# Nanobody substitutions against thiamine-phosphate synthase

Our target is thiamine-phosphate synthase from Staphylococcaceae.

Target sequence: MNKNILRLYLIAASSSFENPLKDLETAFKSGVTCFQLREKGDNIKSGQELLDFALEVKALCKKYAVTFIVNDNAELAESVEADGIHIGQDDVKPELLPEYFSDKIIGLSVGNLNELKKSSLDRVSYLGIGPVYSTLSKADAGEAIGTEGLKEVVQQTALPTAAIGGITEKNYKDCLESGADGICVISAITGSDNIEQTVTALLQ

Starting nanobody, numbered sequentially along the chain: QVQLQESGGGLVQPGGSLRLSCAASGSSVSILIMGWYRQPPGKQREWVATIGINGRISYADSVKGRFAISRDNAKNTVYLQMNDLKPEDTAVYYCNARLGGDESWGQGTQVTVSS

In silico complex, binder last:
């Protein structure tokens, strides 16, 4: 996998923006390189409504050359022909994913060195490492590991890496200096008053 | 701020090839989302191809397999290689560059595919 895909990795749900398709288009047009649809939390879509939304997101990703990842939901990812799937430590293991994913991007969350050591990585394309800083954006986030914890995991893998958790315009460079290939953000963009300006700043 | 100048258009027979160039100034193409769009006679401008800042390439279905976008950072130029050209590829072709909210368009170059 080309590690430059991870340079600026946005995670959001349909409910993360007031006008999700317009706001996602602004983010993609401004330079987001990878997008994960993570439909969790409050006011989420399901069924046909989720499928229709994901298809519209897929079309935007294609138009702006954004890699499209679906969180956890293998059936949705296959149905919309996503570029890949992202899974956590408590999700289905990479080797058990349907045949559709045999040539797709598979991302795995790791929160520390112990999780890295216990993980089966043969089919994994990239790691999401965190949370680096304290965050409320994911209700199931573990304890923050800091840039030293990030660096420790990065040094023990040859896989492409994206840092995640509490990353902002003020601290993202420390993640890259720790050896991460990219940064992954949620609220820094979804809570931004000026998405275009925020994306531009995060790409400096 | 980014200035774009297309070149390489012309008249070509069906099945022929052309290579369009888009020279950029004011910013490096390596940090821009670069794209090609086209406006067929009497129709709205439509997307053709994109190369992202991560190097990811995408094509409209109508040109996939026949067209190739590429980037030369040393020349600060983006190309569109167009092979197996068809009459329906006749259009004014526009280069597009994006960085944050800044969007720039070239003036366009005419491609005419006719026997």
């Amino acid at each position: 996998m080309n590690k430059n895909i991870l340079r600026l990795y946005l995670i959001a749900a349909s409910s993360s923006f007031e006008n999700p398709l317009k706001d996602l288009e602004t983010a993609f047009k401004s330079g987001v390189t990878c997008f994960q649809l993570r439909e969790k939390g409050d006011n989420i879509k399901s069924g046909q409504e989720l499928l229709d939304f994901a298809l519209e997101v897929k079309a935007l990703c294609k138009k702006y050359a954004v890699t499209f990842i679906v969180n956890d939901n293998a059936e949705l990812a296959e149905s919309v022909e996503a570029d890949g799937i992202h899974i956590g430590q408590d999700d289905v293991k990479p080797e058990l994913l349907p045949e559709y994913f045999s040539d797709k991007i598979i991302g795995l969350s790791v929160g520390n060195l112990n999780e890295l050591k216990k993980s089966s990585l043969d089919r994994v394309s990239y790691l999401g490492i965190g949370p680096v800083y304290s965050t409320l954006s994911k209700a199931d986030a573990g304890e923050a590991i800091g840039t030293e914890g990030l660096k420790e995991v990065v040094q023990q893998t040859a896989l492409p890496t994206a840092a995640i958790g509490g990353i902002t315009e003020k601290n993202y460079k420390d993640c890259l200096e720790s050896g991460a290939d990219g940064i992954c953000v949620i609220s820094a963009i979804t809570g931004s008053d000026n998405i275009e300006q925020t994306v531009t700043a995060l790409l400096q | 701020q980014v200035q774009l100048q297309e070149s390489g258009g012309g008249l070509v027979q069906p099945g022929g090839s052309l290579r369009l160039s888009c020279a950029a100034s004011g910013s490096s193409v390596s940090i821009l989302i670069m794209g090609w769009y086209r406006q067929p006679p009497g129709k709205q401008r439509e997307w053709v191809a994109t190369i992202g800042i991560n190097g990811r390439i995408s094509y409209a279905d109508s040109v996939k397999g026949r067209f190739a976008i590429s980037r030369d950072n040393a020349k600060n130029t983006v190309y569109l290689q167009m092979n197996d050209l068809k009459p329906e590829d006749t259009a004014v072709y526009y280069c597009n560059a994006r960085l944050g909210g800044d969007e720039s368009w070239g003036q366009g170059t005419q491609v005419t595919v006719s026997s």

Every structure and binding change here comes from computation, and none has been observed experimentally.

## CDR3 beside the target's K29

We begin with R98V. The binder's R98 lies against the target's K29 and Y64, its positive charge close to the lysine's. If R98V is applied, predicted binding goes up sharply. Valine still touches K29, so the likely gain is relief from charge repulsion. The interface also shifts: the binder's Y37 meets the target's K63, and its Y59 backbone hydrogen-bonds to K62. We carry R98V forward as the incumbent, the design against which new ones are compared.

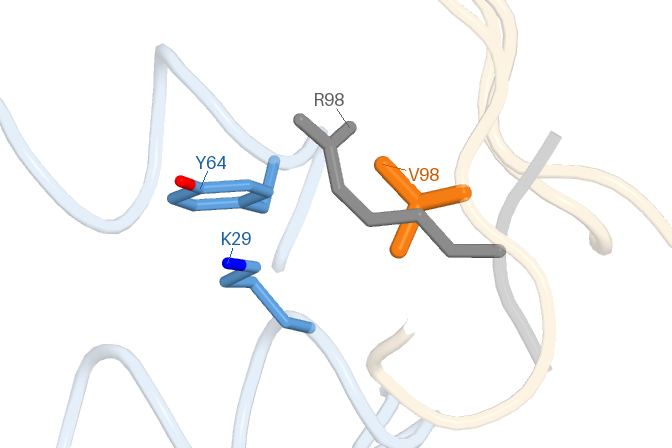
R98V near the target's K29 and Y64, with the old side chain gray, the new one orange and target residues blue. Here and below, any dashes link polar atoms that lie close in one sampled model; the text counts only contacts that most of the models share.

## CDR2 and CDR1 along the target's K63 to T67

Now take T50V in CDR2. The binder's T50 hydrogen-bonds to the backbone of the target's K63 and rests against K63 and Y64. What happens to predicted binding is that it falls steeply. Valine touches A65 instead. It has nearly threonine's shape but no hydroxyl, which points to the lost hydrogen bond.

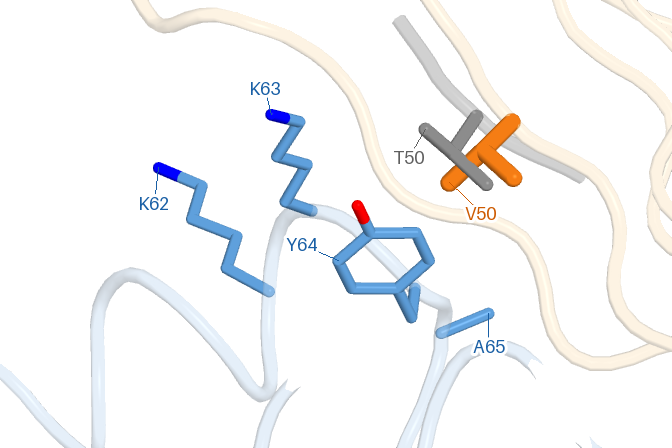
T50V with the target's K62 through A65.

T50H puts a ring in place of that same threonine, with its bond to the target's K63. Introducing it greatly lowers the expected affinity. The complex cannot be placed reliably, and we can only suspect that histidine is too bulky.

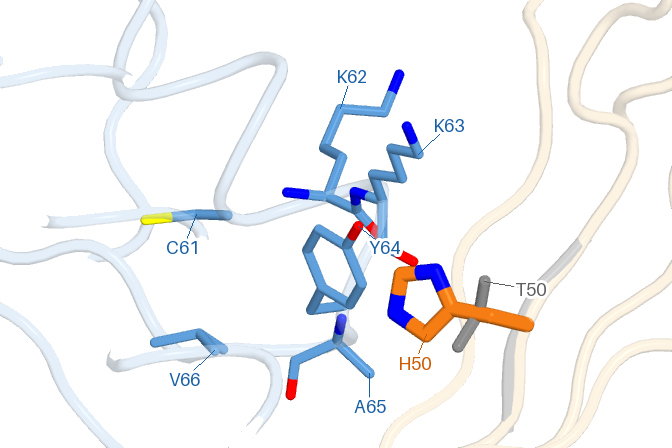
T50H laid onto the incumbent's pose, beside the target's C61 through V66.

T50M tries a flexible, nonpolar side chain where threonine meets the target's K63 and Y64. In this model, it appears to leave the binder much worse at binding. Again the pose is uncertain. Methionine is longer and has no hydroxyl, and either difference could matter.

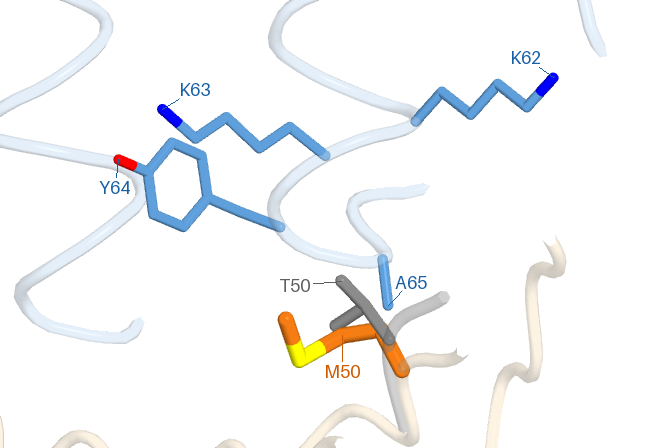
T50M beside the target's K62 through A65.

Further along CDR2 is N54L. The binder's N54 only grazes the target's N2, N4, I5, T33 and A65. Per the model, N54L probably leaves recognition about as it was. Leucine settles against N4 and I5, while the binder's R56 loses some contact with the target's T67, so gains and losses may cancel. The incumbent stays.

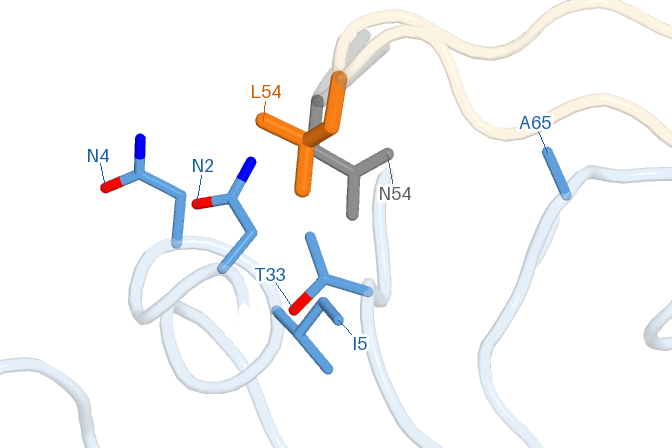
N54L among the target's N2, N4, I5, T33 and A65.

In CDR1 we have I33R, replacing an isoleucine that leans on the target's K29. If it is applied, modelled binding goes down a long way. No dependable pose emerges, but a long, positive side chain beside that lysine plausibly brings both crowding and repulsion.

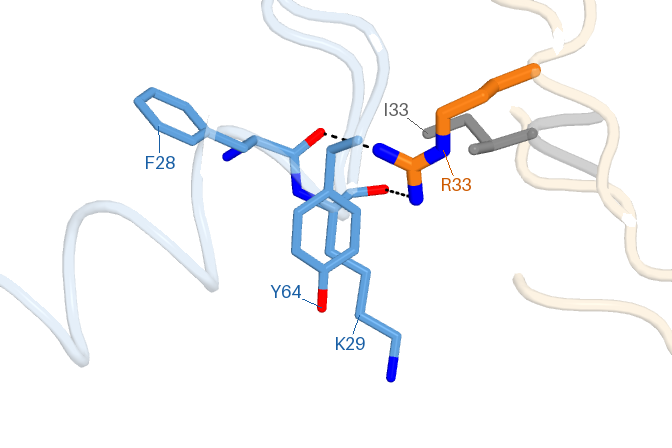
I33R near the target's F28, K29 and Y64.

Back in CDR2, consider R56L. The binder's R56 touches the target's A65, hydrogen-bonds to T67 and forms a salt bridge with D83. Predicted binding stays roughly put, and we keep the incumbent. Leucine gives up those interactions and finds the target's I5, while the binder's T50 picks up A65. These nonpolar contacts may make up the difference.

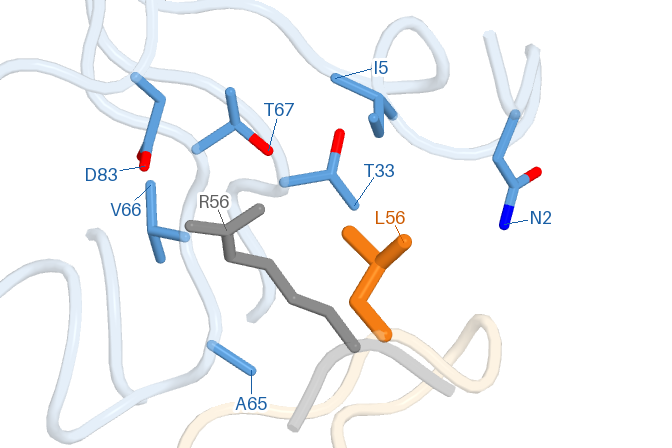
R56L with the target's I5, A65, T67 and D83.

T50Q offers a longer polar side chain in place of the threonine bonded to the target's K63. Introducing it cuts the computed affinity severely, and the pose is unreliable. The ability to hydrogen-bond does not seem to be enough: taken together, the substitutions here suggest a need for a short side chain with a well-placed hydroxyl.

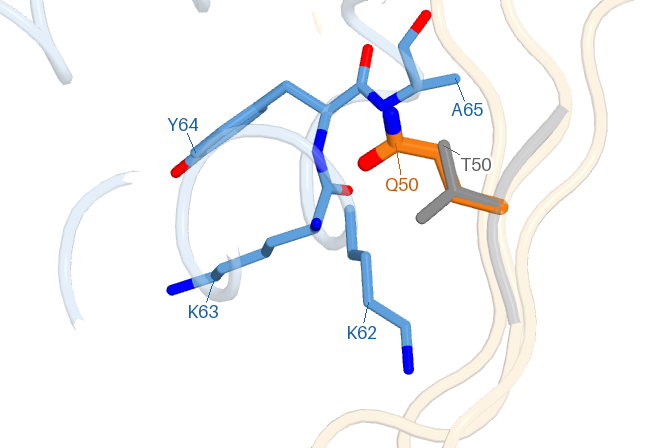
T50Q laid onto the incumbent's pose, beside the target's K62 through A65.

I33T makes the binder's isoleucine against the target's K29 smaller and more polar. In this model, it appears to leave a far weaker binder. Threonine merely brushes Y64, and the backbone hydrogen bonds from the binder's Y59 and G101 to the target's K62 and K29 disappear. Isoleucine's size and nonpolar surface may help seat the whole interface.

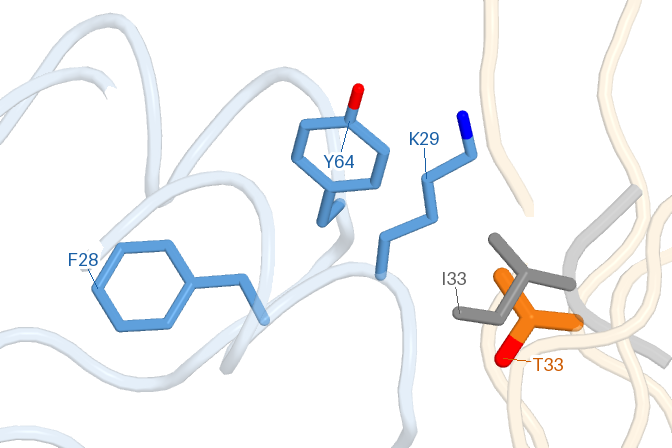
I33T near the target's F28, K29 and Y64.

## CDR3 near the target's E196, and CDR2 near its A65

G100Y adds an aromatic ring in CDR3, where the binder's glycine only skims the target's K29, S30 and E196. Per the model, it probably leaves recognition intact, with no clear gain. Tyrosine reaches the target's T200 and L203, so there seems to be room, but the extra contact does not displace the incumbent.

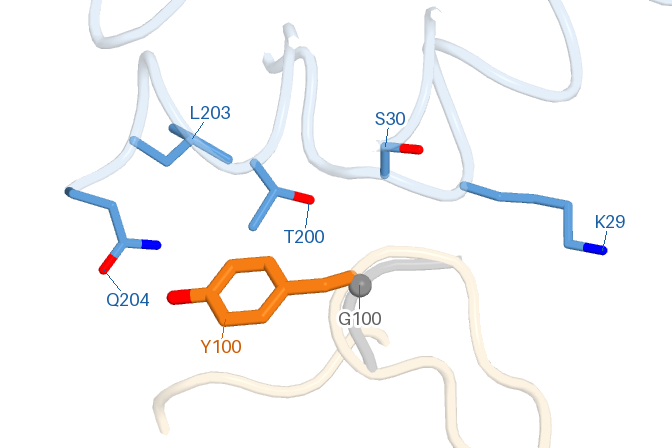
G100Y with the target's K29, S30, T200 and L203.

With R56H we return to the arginine that bonds to the target's T67 and D83. If it is applied, predicted binding goes down. The shorter histidine touches A65 but makes neither bond, and the binder's E103 loses its salt bridge with the target's K29. Unlike leucine, histidine finds no contact with I5, which may explain the difference.

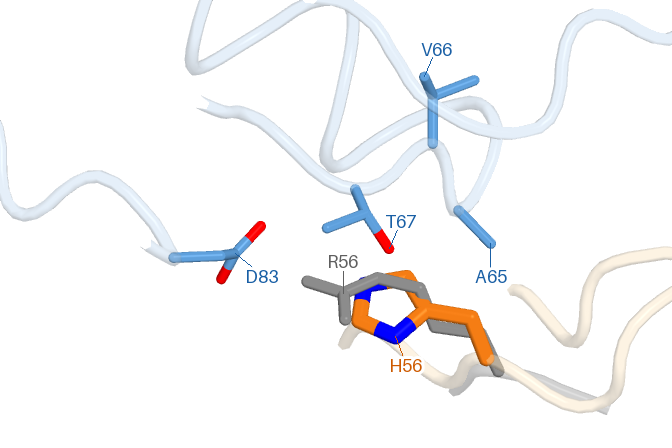
R56H beside the target's A65, V66, T67 and D83.

G100S puts a small polar group on the glycine lying loosely by the target's K29, S30 and E196. Expected binding stays about level, and the incumbent remains. Serine makes only glancing contact with those residues and T200. This position seems to accept small or large side chains without benefiting from either.

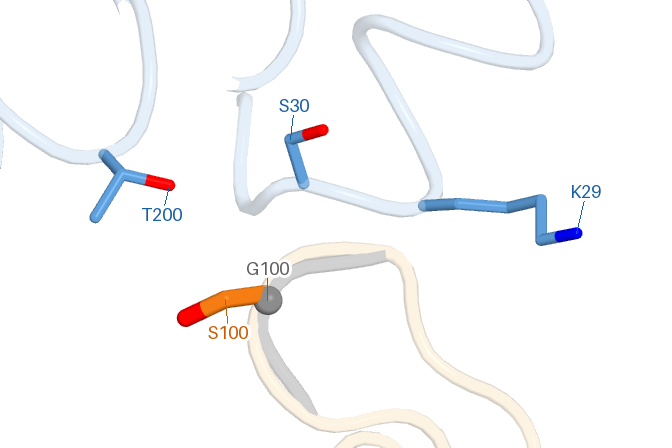
G100S near the target's K29, S30 and T200.

R56K keeps the positive charge of the arginine paired with the target's T67 and D83. Introducing it lowers the predicted affinity. Lysine retains the D83 salt bridge and lies along A65, V66 and T67, but loses the hydrogen bond to T67. That loss may be costly unless something offsets it, as leucine's contact with I5 might.

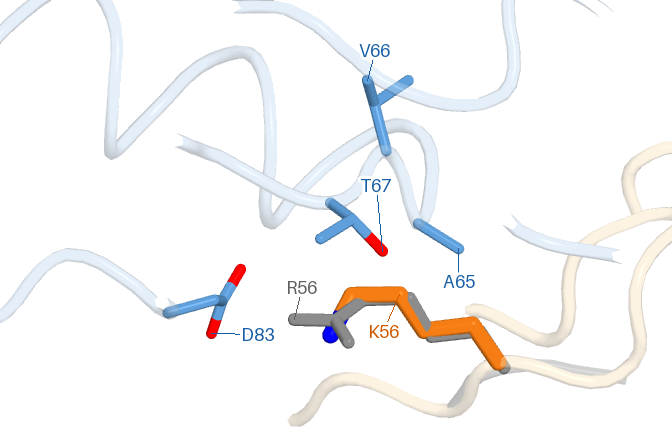
R56K beside the target's A65, V66, T67 and D83.

Next is G52R, at a CDR2 glycine that just reaches the target's A65. In this model, it appears to leave the binder much poorer at binding. There is no trustworthy pose to inspect. Arginine may simply not fit, or the loop may need glycine's backbone freedom.

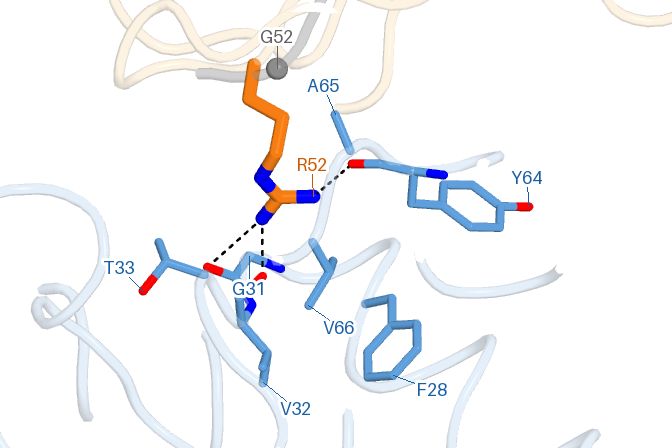
G52R among the target's F28, T33, Y64 and A65.

## CDR3 between the target's K29 and E196

E103Q removes the charge from the binder's E103, which lies against the target's K29 and forms a salt bridge with it. Per the model, it probably impairs recognition badly. Glutamine still touches K29, but the bridge is gone. With the shape so nearly preserved, charge is the likely cause, consistent with what we inferred from R98V.

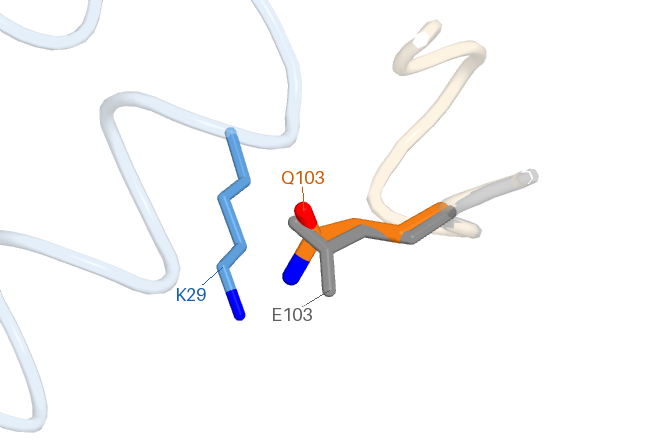
E103Q beside the target's K29.

Now G101S. The backbone of the binder's G101 hydrogen-bonds to the backbone of the target's K29. If G101S is applied, predicted binding goes up substantially. Serine bonds to the target's E196 through both its backbone and its hydroxyl, while the binder's G100 takes over the bond to K29. The binder's D102 also no longer sits near the like-charged E196. Added bonding and reduced repulsion probably both help, and R98V+G101S becomes the incumbent.

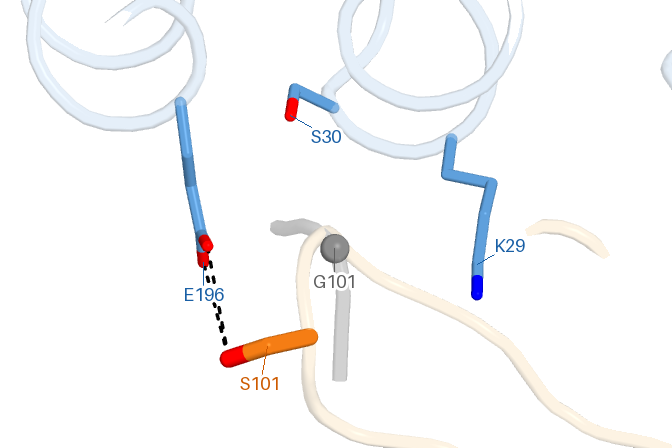
G101S with the target's K29, S30 and E196.

## CDR2 beside the target's K62

S58G removes a binder side chain that rests on the target's K62 and hydrogen-bonds to its backbone. What happens to computed binding is that it drops heavily. Glycine hardly reaches K62, and the binder's T50 loses contact with the target's A65. As at position 50, a small hydroxyl side chain seems to anchor CDR2 to the target's backbone.

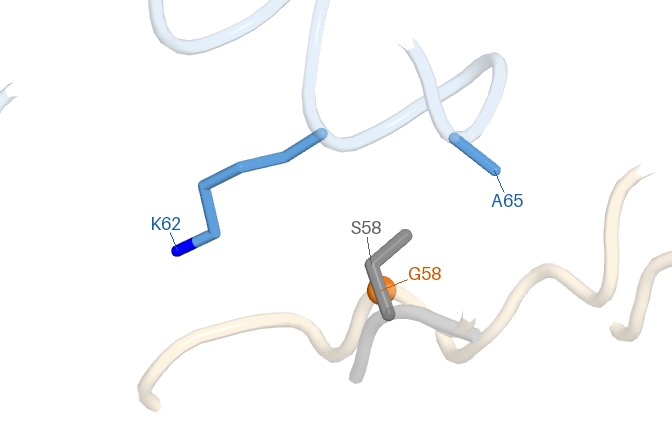
S58G near the target's K62 and A65.

Next door is I57T, at a binder residue with no consistent target contact. Introducing it keeps the predicted affinity about the same. Threonine makes no lasting contact either, which probably explains the tolerance. The binder's I53 and N54 gain contact with the target's T33, to no clear advantage, and the incumbent stands.

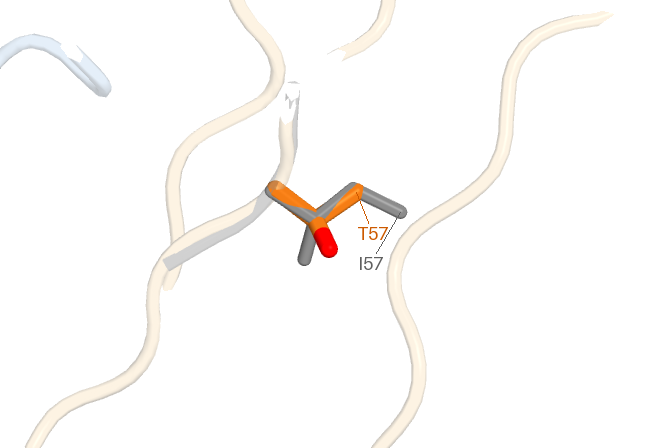
I57T, with no target residue close enough to be drawn.

## What this target wants from a binder

The best design overall is R98V+G101S, predicted to bind far better than the start, with a confidently modelled interface.

Final sequence: QVQLQESGGGLVQPGGSLRLSCAASGSSVSILIMGWYRQPPGKQREWVATIGINGRISYADSVKGRFAISRDNAKNTVYLQMNDLKPEDTAVYYCNAVLGSDESWGQGTQVTVSS

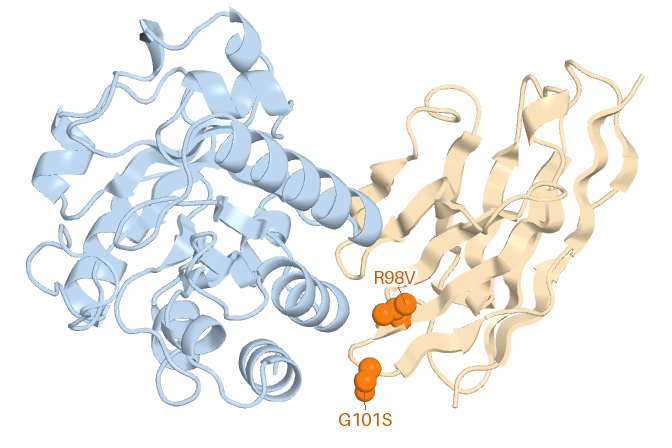
The whole final complex, with the target pale blue, the binder pale orange and the side chains that differ from the start as orange spheres.

Around the target's K29, the predictions favor a negative partner at binder position 103, an uncharged valine at 98 and a nonpolar isoleucine at 33. Toward the target's E196, they favor a small hydrogen-bond donor, serine, at binder position 101.

Along the target's K62 and K63, they favor short hydroxyl side chains that reach the backbone: the binder's T50 and S58. The binder's Y37, W47, Y59 and D61 also contact this patch, though they are untested. At binder position 56, arginine bonding to the target's T67 and D83 and leucine touching I5 fare about equally, while histidine and lysine fare worse. Binder positions 54, 57 and 100 tolerate the substitutions tried.

The predictions argue against placing positive charge beside the target's K29, neutralizing the binder's E103, shrinking its I33, removing the hydroxyls at 50 and 58, or putting large side chains at 50 and 52.